How does an antibody grip a surface made mostly of loops, where acidic and basic side chains alternate with prolines and scattered nonpolar groups? Burying a charge costs it its water, so each contact has to repay that cost through pairing or fit. The site in question belongs to a DUF1971 domain-containing protein from Methylibium sp., and the binder is an antibody Fv. All structures and binding effects described here are computed predictions, not measurements.

The target sequence is: MKRSSASEPSHSTPVFDQATLPAALRRERRTEPGVWGVIRMLEAQVQLSFMDPPQTKILSRGSPGLLLPDQPHLVEPIGAMRMQVEFYERLPKA

The starting Fv is: VH: EVQLEESGGGLVTPGGSLRLSCAASGYNFKLSRMSWVRQTPEKRLEWVAFIKADGSVKSYPDTVKGRFTISRDDAKNTLYLQMSSLQSEDTAMYYCTRRNPISPMYWGRGTTLTVSS VL: QAVVTQESALTTSPGETVTLTCRSSTGAITTSNHVNWVQEKPDHLFTGLIGALKYREAGVPVRFSGSLIGGKAALTITGAQTEDEAIYFCALFYNYRWVFGGGTKLTVL

Folding the sequences together gives this model.
Amino acid sequence: MKRSSASEPSHSTPVFDQATLPAALRRERRTEPGVWGVIRMLEAQVQLSFMDPPQTKILSRGSPGLLLPDQPHLVEPIGAMRMQVEFYERLPKA
Amino acid sequence: EVQLEESGGGLVTPGGSLRLSCAASGYNFKLSRMSWVRQTPEKRLEWVAFIKADGSVKSYPDTVKGRFTISRDDAKNTLYLQMSSLQSEDTAMYYCTRRNPISPMYWGRGTTLTVSS
Amino acid sequence: QAVVTQESALTTSPGETVTLTCRSSTGAITTSNHVNWVQEKPDHLFTGLIGALKYREAGVPVRFSGSLIGGKAALTITGAQTEDEAIYFCALFYNYRWVFGGGTKLTVL
Repeated sequence: MKRSSASEPSHSTPVFDQATLPAALRRERRTEPGVWGVIRMLEAQVQLSFMDPPQTKILSRGSPGLLLPDQPHLVEPIGAMRMQVEFYERLPKA
Repeated sequence: EVQLEESGGGLVTPGGSLRLSCAASGYNFKLSRMSWVRQTPEKRLEWVAFIKADGSVKSYPDTVKGRFTISRDDAKNTLYLQMSSLQSEDTAMYYCTRRNPISPMYWGRGTTLTVSS
Repeated sequence: QAVVTQESALTTSPGETVTLTCRSSTGAITTSNHVNWVQEKPDHLFTGLIGALKYREAGVPVRFSGSLIGGKAALTITGAQTEDEAIYFCALFYNYRWVFGGGTKLTVL
């Protein structure tokens, strides 16, 4: 049996919609050393942009975004949406 | 709600040892990274120890390395700071702090250590 | 080693905008420093205001905002109130280590 703590996020944000998504996530940010992030879509889509190297992804339900430690990124809503960010102390498993 | 309660402070002579404890509640302790921070009599904040959630990384500034040890007991939701070879400059109010990777720090109320002859 | 410098004291008035700054001796502050802002009020009451440079915790007044300006971290209080009189510390996180600034005493008259 797999340990639930090994696959469990250390923190999950509230669910955000296009109006409540904090400005902090819409501008360049990074996760801390030794921390991974997962952006999970509950409804519709957002654009996830990385700056180093530059890359853009469209996230949707079933297609989450992975944030590597110290990887610069930002999020832009594509219309109405709902999302949540999870943070992990180890590389998350699919 | 997050609650942090430090204890174990007191008066110690130079060269002595003391263990501080921090009782934590209101969050998933075993999944949180934690630190000890002290405020000196001069009102300066100094970080003194950090521990990852799984204990795989512990870090210290040079001023306390080798004398202070951070540890955690996830079954008891308790953070510890074992201090040895205490010196007068270790006199301070000691706080445990908790944070997740995005939110600001949560602080306890602190416990006072005085190192005096 | 890294020294984090803040203004020792600032004075403002209710309703005014004031900006506190935080500078590192090792170079420009970036998003890699994961800046935090902490407020100390009388009887050693420490409250985290801002994490991850710009993230405001629920319950922290919206008048507090974090930013980067000219290689420094900044805490801006837009429309200062008398209860904002406090000492404000910035802290940088790098390689599993914290470095605190010396603190800024903000007076609101």

Numbering runs sequentially along each chain, without an antibody numbering scheme. Binder residues are marked heavy-chain or light-chain. Each mutant is built on and compared with the template, the best design so far, which is initially the starting Fv.

Heavy-chain N100→D, in CDR-H3, is predicted to weaken binding greatly. The asparagine lies against target H11 and hydrogen-bonds to it, while the mutant cannot be placed reliably on the target. Aspartate has nearly the same shape, so the likely cause is the added charge or the loss of the amide's hydrogen-bond donor.

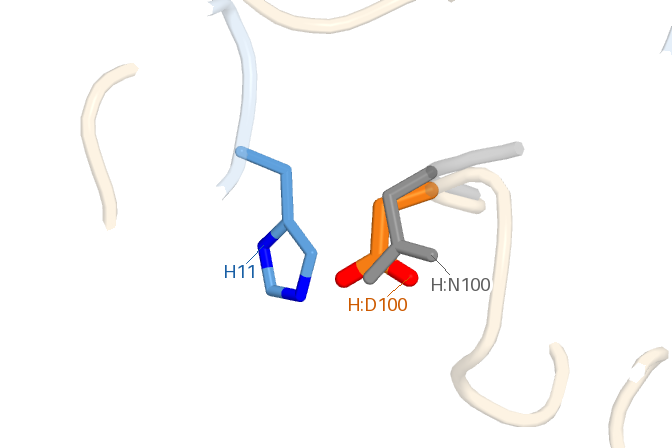
Heavy-chain N100→D beside target H11, with the old side chain in gray, the new one in orange and the target in blue. The close-ups each come from a single predicted structure, whose polar contacts are dashed; the discussion ignores those that don't recur across predictions.

With light-chain F93→Y, in CDR-L3, predicted affinity falls sharply. The phenylalanine rests against target E32 and P33, and no dependable binding mode emerges with tyrosine. The only addition is a hydroxyl, which suggests that this spot lacks room for it or offers it no partner.

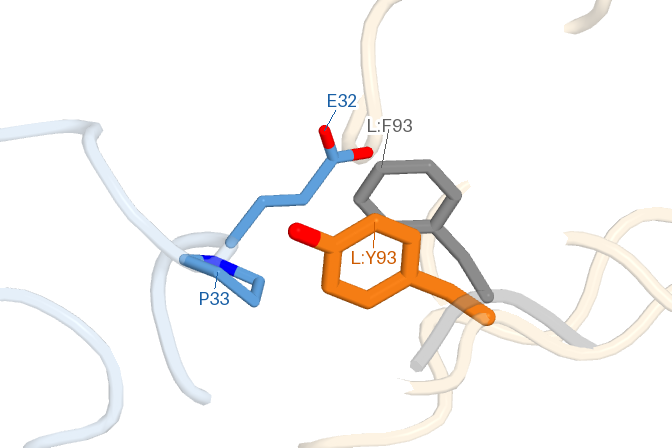
Light-chain F93→Y overlaid on the template's pose, with target E32 and P33.

Combining heavy-chain A53→Y with light-chain H34→N and F93→Y is expected to hurt badly. In the template, the small CDR-H2 alanine sits against target E89, and the CDR-L1 histidine against R30 and E32. The mutant's placement is uncertain. Since F93→Y is damaging alone, little can be learned about the other two mutations.

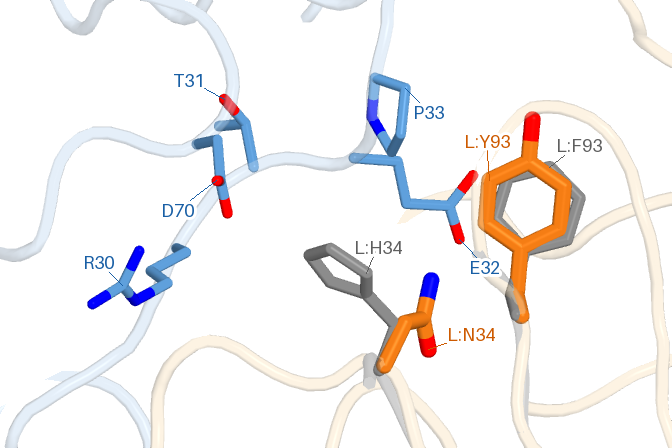
Light-chain H34→N and F93→Y overlaid on the template's pose, near target R30, E32 and P33.

Heavy-chain D54→W, in CDR-H2, brings a steep drop in predicted affinity. The aspartate forms a salt bridge with target R90, and the tryptophan mutant finds no convincing pose. An indole can stack with arginine, but here it apparently does not make up for the carboxylate.

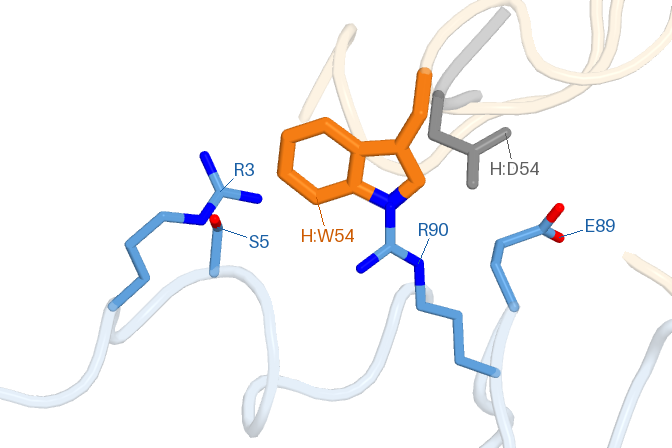
Heavy-chain D54→W overlaid on the template's pose, with target R3, S5, E89 and R90.

Together, heavy-chain L31→P, K52→R and R99→T are predicted to weaken binding severely. The CDR-H1 leucine covers target E8 and S10, the lysine binds both the carboxylate and the backbone of E89, and the CDR-H3 arginine pairs with E32. Threonine cannot keep that last salt bridge, and proline may distort its loop, but with no trustworthy complex the blame cannot be assigned.

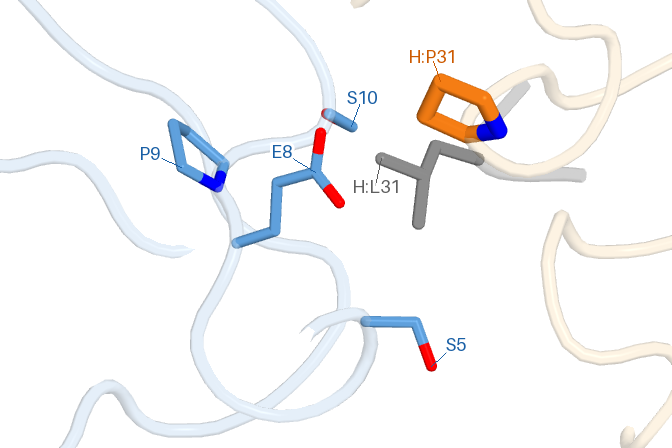
Heavy-chain L31→P overlaid on the template's pose, near target E8, P9 and S10.

For heavy-chain L31→W and A53→G with light-chain S32→D, predicted affinity falls a long way. The mutations put a bulky ring where leucine meets target E8 and S10, remove the methyl group beside E89, and replace a serine that hydrogen-bonds to R30 and D70. An aspartate near target D70 could be repelled, though the mutant is too poorly placed to tell.

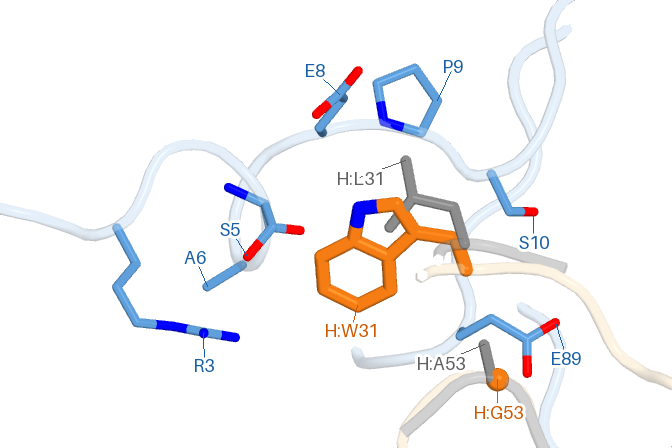
Heavy-chain L31→W and A53→G overlaid on the template's pose, near target E8, S10 and E89.

The mutant carrying heavy-chain L31→F and D54→Y with light-chain Y96→N is expected to bind much more weakly. It gives up the charge that pairs with target R90 and the CDR-L3 ring lying against P33, while enlarging the side chain beside E8 and S10. Aromatic rings often suit proline, so either loss could explain why no reliable pose appears.

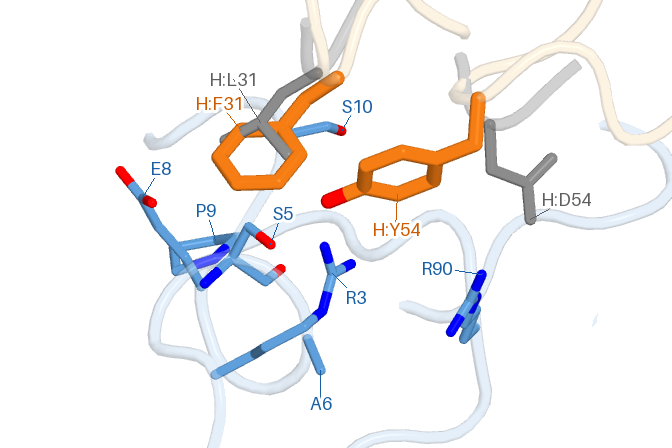
Heavy-chain L31→F and D54→Y overlaid on the template's pose, near target E8, S10 and R90.

Heavy-chain K52→S and D54→N with light-chain F93→Y are likewise predicted to weaken binding greatly. The CDR-H2 mutations neutralize the partners of target E89 and R90, and the binding mode becomes uncertain. However, the tyrosine introduced beside E32 and P33 could account for the result by itself.

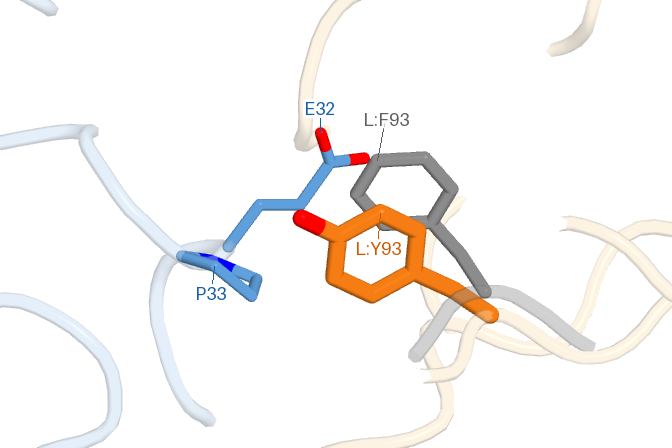
Light-chain F93→Y overlaid on the template's pose, next to target E32 and P33.

On its own, heavy-chain D54→Y is expected to hurt considerably. Tyrosine can hydrogen-bond but cannot replace the salt bridge to target R90, and the mutant has no credible placement. This mutation could therefore be enough to explain the earlier triple mutant that contains it.

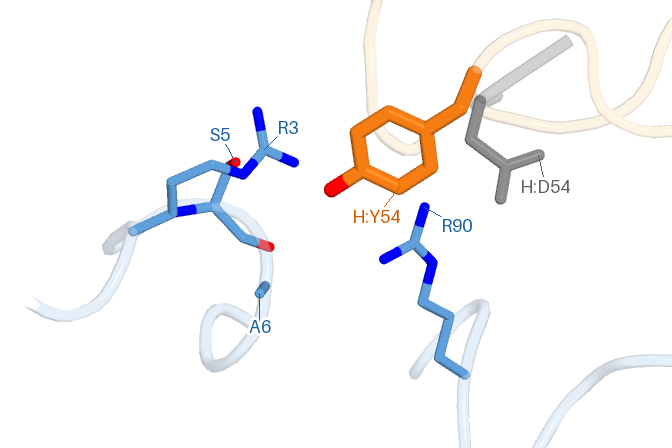
Heavy-chain D54→Y overlaid on the template's pose, with target R3, S5, A6 and R90.

Light-chain F93→L is predicted to strengthen binding. Leucine keeps the contact with target E32 and lets go of P33, while light-chain H34 gains a contact with target T31. Set beside the tyrosine result, this suggests a tight spot where a smaller nonpolar side chain lets its neighbors settle. This mutant becomes the template.

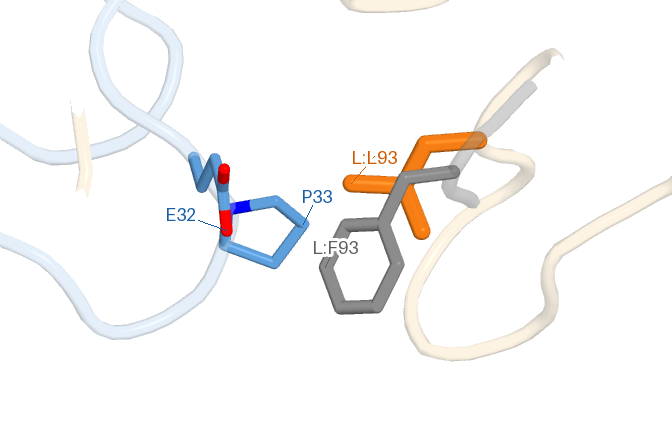
Light-chain F93→L with target E32 and P33.

Light-chain H34→F makes predicted affinity fall steeply. The histidine now lies along target R30, T31 and E32, whereas the phenylalanine mutant yields no dependable complex. A larger ring with no polar atoms may fit this polar stretch poorly.

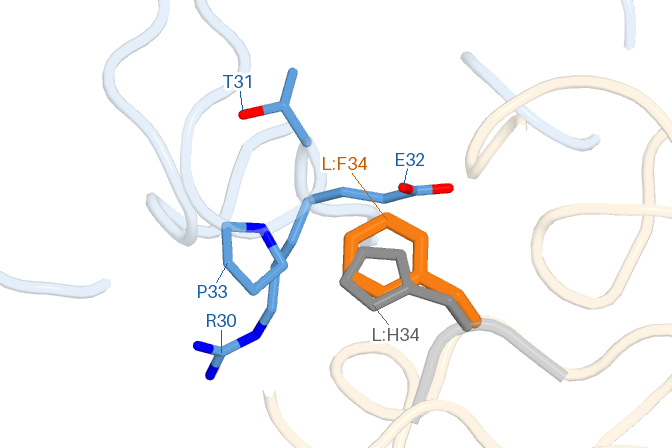
Light-chain H34→F overlaid on the template's pose, along target R30, T31, E32 and P33.

Heavy-chain D54→V is predicted to weaken binding by a wide margin. The salt bridge to target R90 is again impossible, and the pose again doubtful. Because compact valine fares poorly, as the large aromatics do, the missing carboxylate is a better shared explanation than bulk.

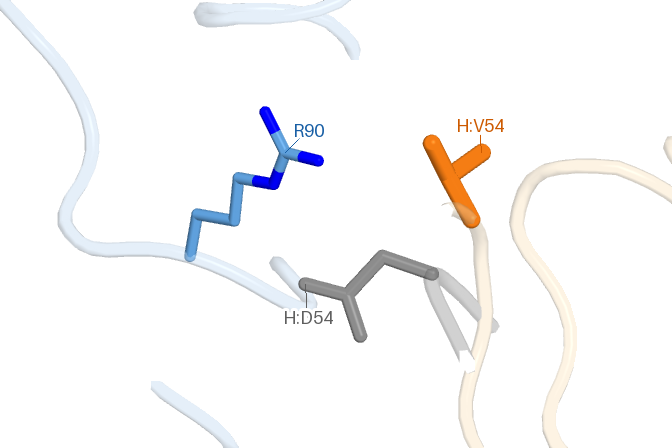
Heavy-chain D54→V overlaid on the template's pose, beside target R90.

A large loss of affinity is predicted for heavy-chain K30→N, L31→H and D54→Q together. In the template, the lysine only grazes target E8, the leucine covers E8 and S10, and the aspartate pairs with R90. The mutant cannot be positioned with confidence. That fits a need for the carboxylate, although the CDR-H1 mutations may contribute.

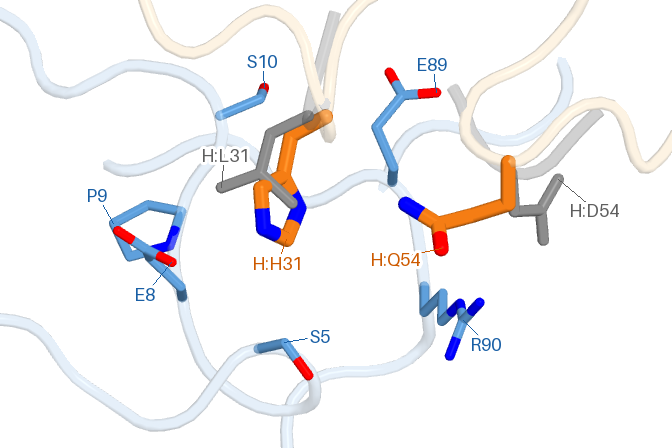
Heavy-chain L31→H and D54→Q overlaid on the template's pose, near target E8, S10 and R90.

Heavy-chain L31→I and R33→E with light-chain Y55→I are expected to hurt severely. The CDR-H1 arginine bridges target E32 and E89 and hydrogen-bonds to the P33 backbone, so its replacement would set an acid between acids. That is the leading suspect for the lack of a reliable pose. Still, the leucine beside E8 and S10 changes too, as does the CDR-L2 tyrosine against P22 and A24.

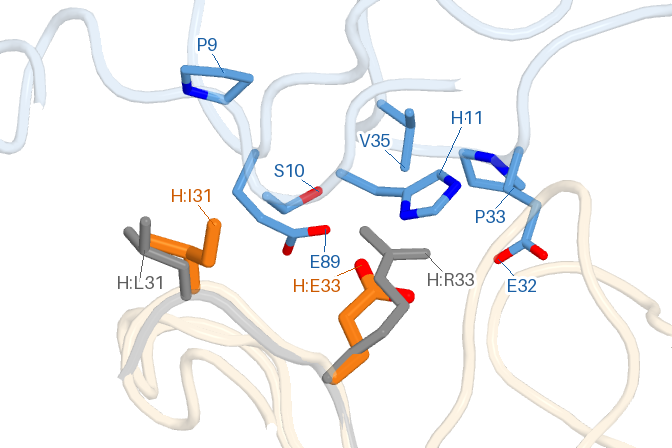
Heavy-chain R33→E and L31→I overlaid on the template's pose, near target S10, E32, P33 and E89.

With heavy-chain N28→K, in CDR-H1, predicted affinity rises. The asparagine's hydrogen bond to target E8 becomes a salt bridge. Lysine probably helps by bringing an opposite charge, on a long and flexible side chain, to an acid already within reach. The mutation is carried into the template.

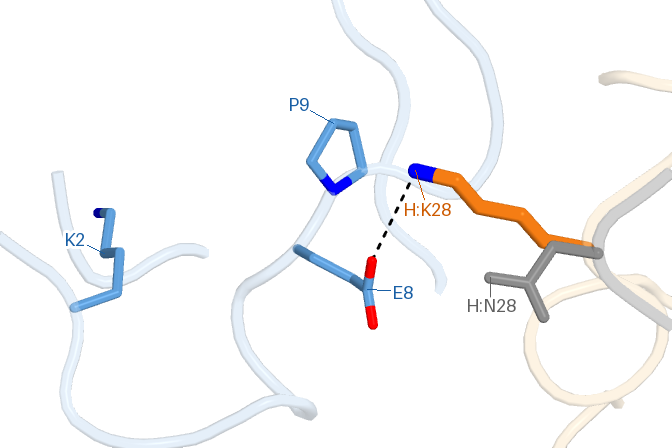
Heavy-chain N28→K with target K2, E8 and P9.

Heavy-chain S103→D with light-chain T31→D and V35→I is expected to help. The light-chain threonine hydrogen-bonds to target E28 and R30, whereas its aspartate replacement meets A24 and forms a salt bridge with R27. Heavy-chain position 103 only brushes target H11 before and after, and light-chain position 35 makes no lasting contact either way.

The surrounding interface also shifts. Heavy-chain K52 gains hydrogen bonds to the backbone of target G34 and E89, and heavy-chain I102 reaches H11. Light-chain S32 loses its hydrogen bond to target R30, light-chain H34 its packing there, and light-chain K54 its contact with A24. The new salt bridge is a plausible source of the gain, but no mutant isolates it. All three mutations enter the template.

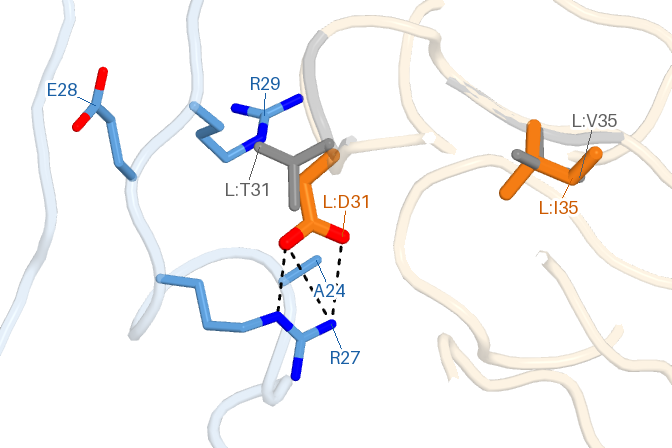
Light-chain T31→D and V35→I, with the previous binder overlaid on the new pose, near target A24, R27, E28 and R29.

Light-chain K54→L, in CDR-L2, is predicted to strengthen binding. The lysine has no persistent target contact in this template, and leucine only skims target R27, while neighboring light-chain L53 comes to rest against A24. The direct contacts explain little. In the starting Fv, however, the lysine lies near R27, so removing a like charge may ease this loop's approach. The mutation is kept.

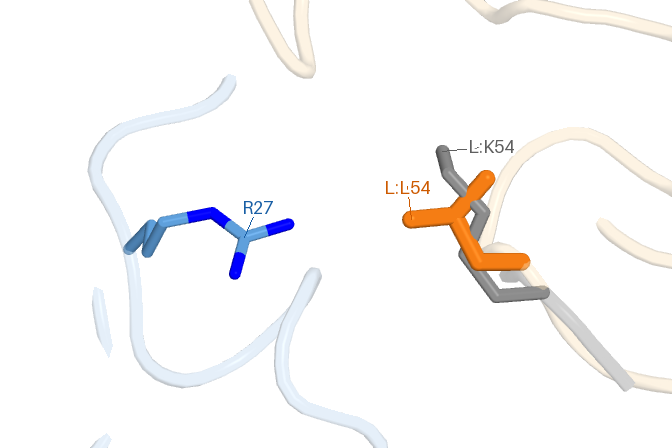
Light-chain K54→L beside target R27.

This mutant is the best design overall, with a confidently modelled interface and a predicted affinity far above that of the start. It carries heavy-chain N28→K and S103→D, and light-chain T31→D, V35→I, K54→L and F93→L.

Its sequence is: VH: EVQLEESGGGLVTPGGSLRLSCAASGYKFKLSRMSWVRQTPEKRLEWVAFIKADGSVKSYPDTVKGRFTISRDDAKNTLYLQMSSLQSEDTAMYYCTRRNPIDPMYWGRGTTLTVSS VL: QAVVTQESALTTSPGETVTLTCRSSTGAITDSNHINWVQEKPDHLFTGLIGALLYREAGVPVRFSGSLIGGKAALTITGAQTEDEAIYFCALLYNYRWVFGGGTKLTVL

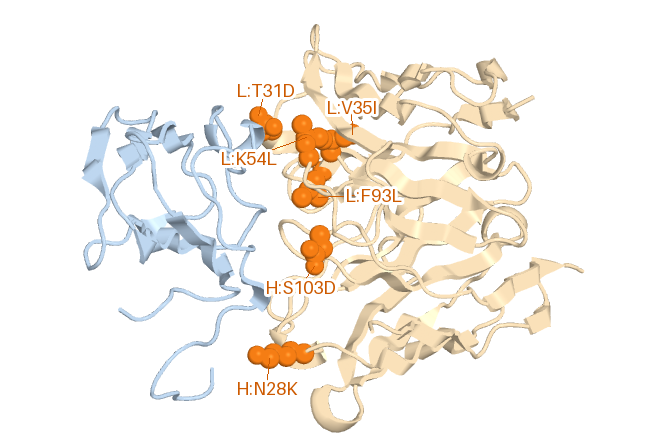
The final complex, with the target in pale blue, the binder in pale orange and the side chains that differ from the start as orange spheres.

For this target, the predictions favor matching charge patch by patch. The heavy chain supplies basic side chains, with R33 and R99 for target E32, R33 also for E89, and K28 for E8, while heavy-chain K52 holds the G34 and E89 backbone. Near target R27, the favored combination is an acid at light-chain 31 and an uncharged residue at light-chain 54. Heavy-chain D54 is best kept, since every mutant replacing it is predicted to bind far more weakly, although its salt bridge to R90 is not among the final model's contacts.

Among the uncharged contacts, the predictions favor heavy-chain N100 against target H11, light-chain H34 along R30 to E32, and a compact nonpolar light-chain L93, which in the final model touches both E32 and P33. Heavy-chain L31, P101 and I102 and light-chain L53 and Y96 add packing, though none is tested alone. The predictions argue against an acid at heavy-chain 100, tyrosine at light-chain 93, phenylalanine at light-chain 34 and, less directly, a charge reversal at heavy-chain 33.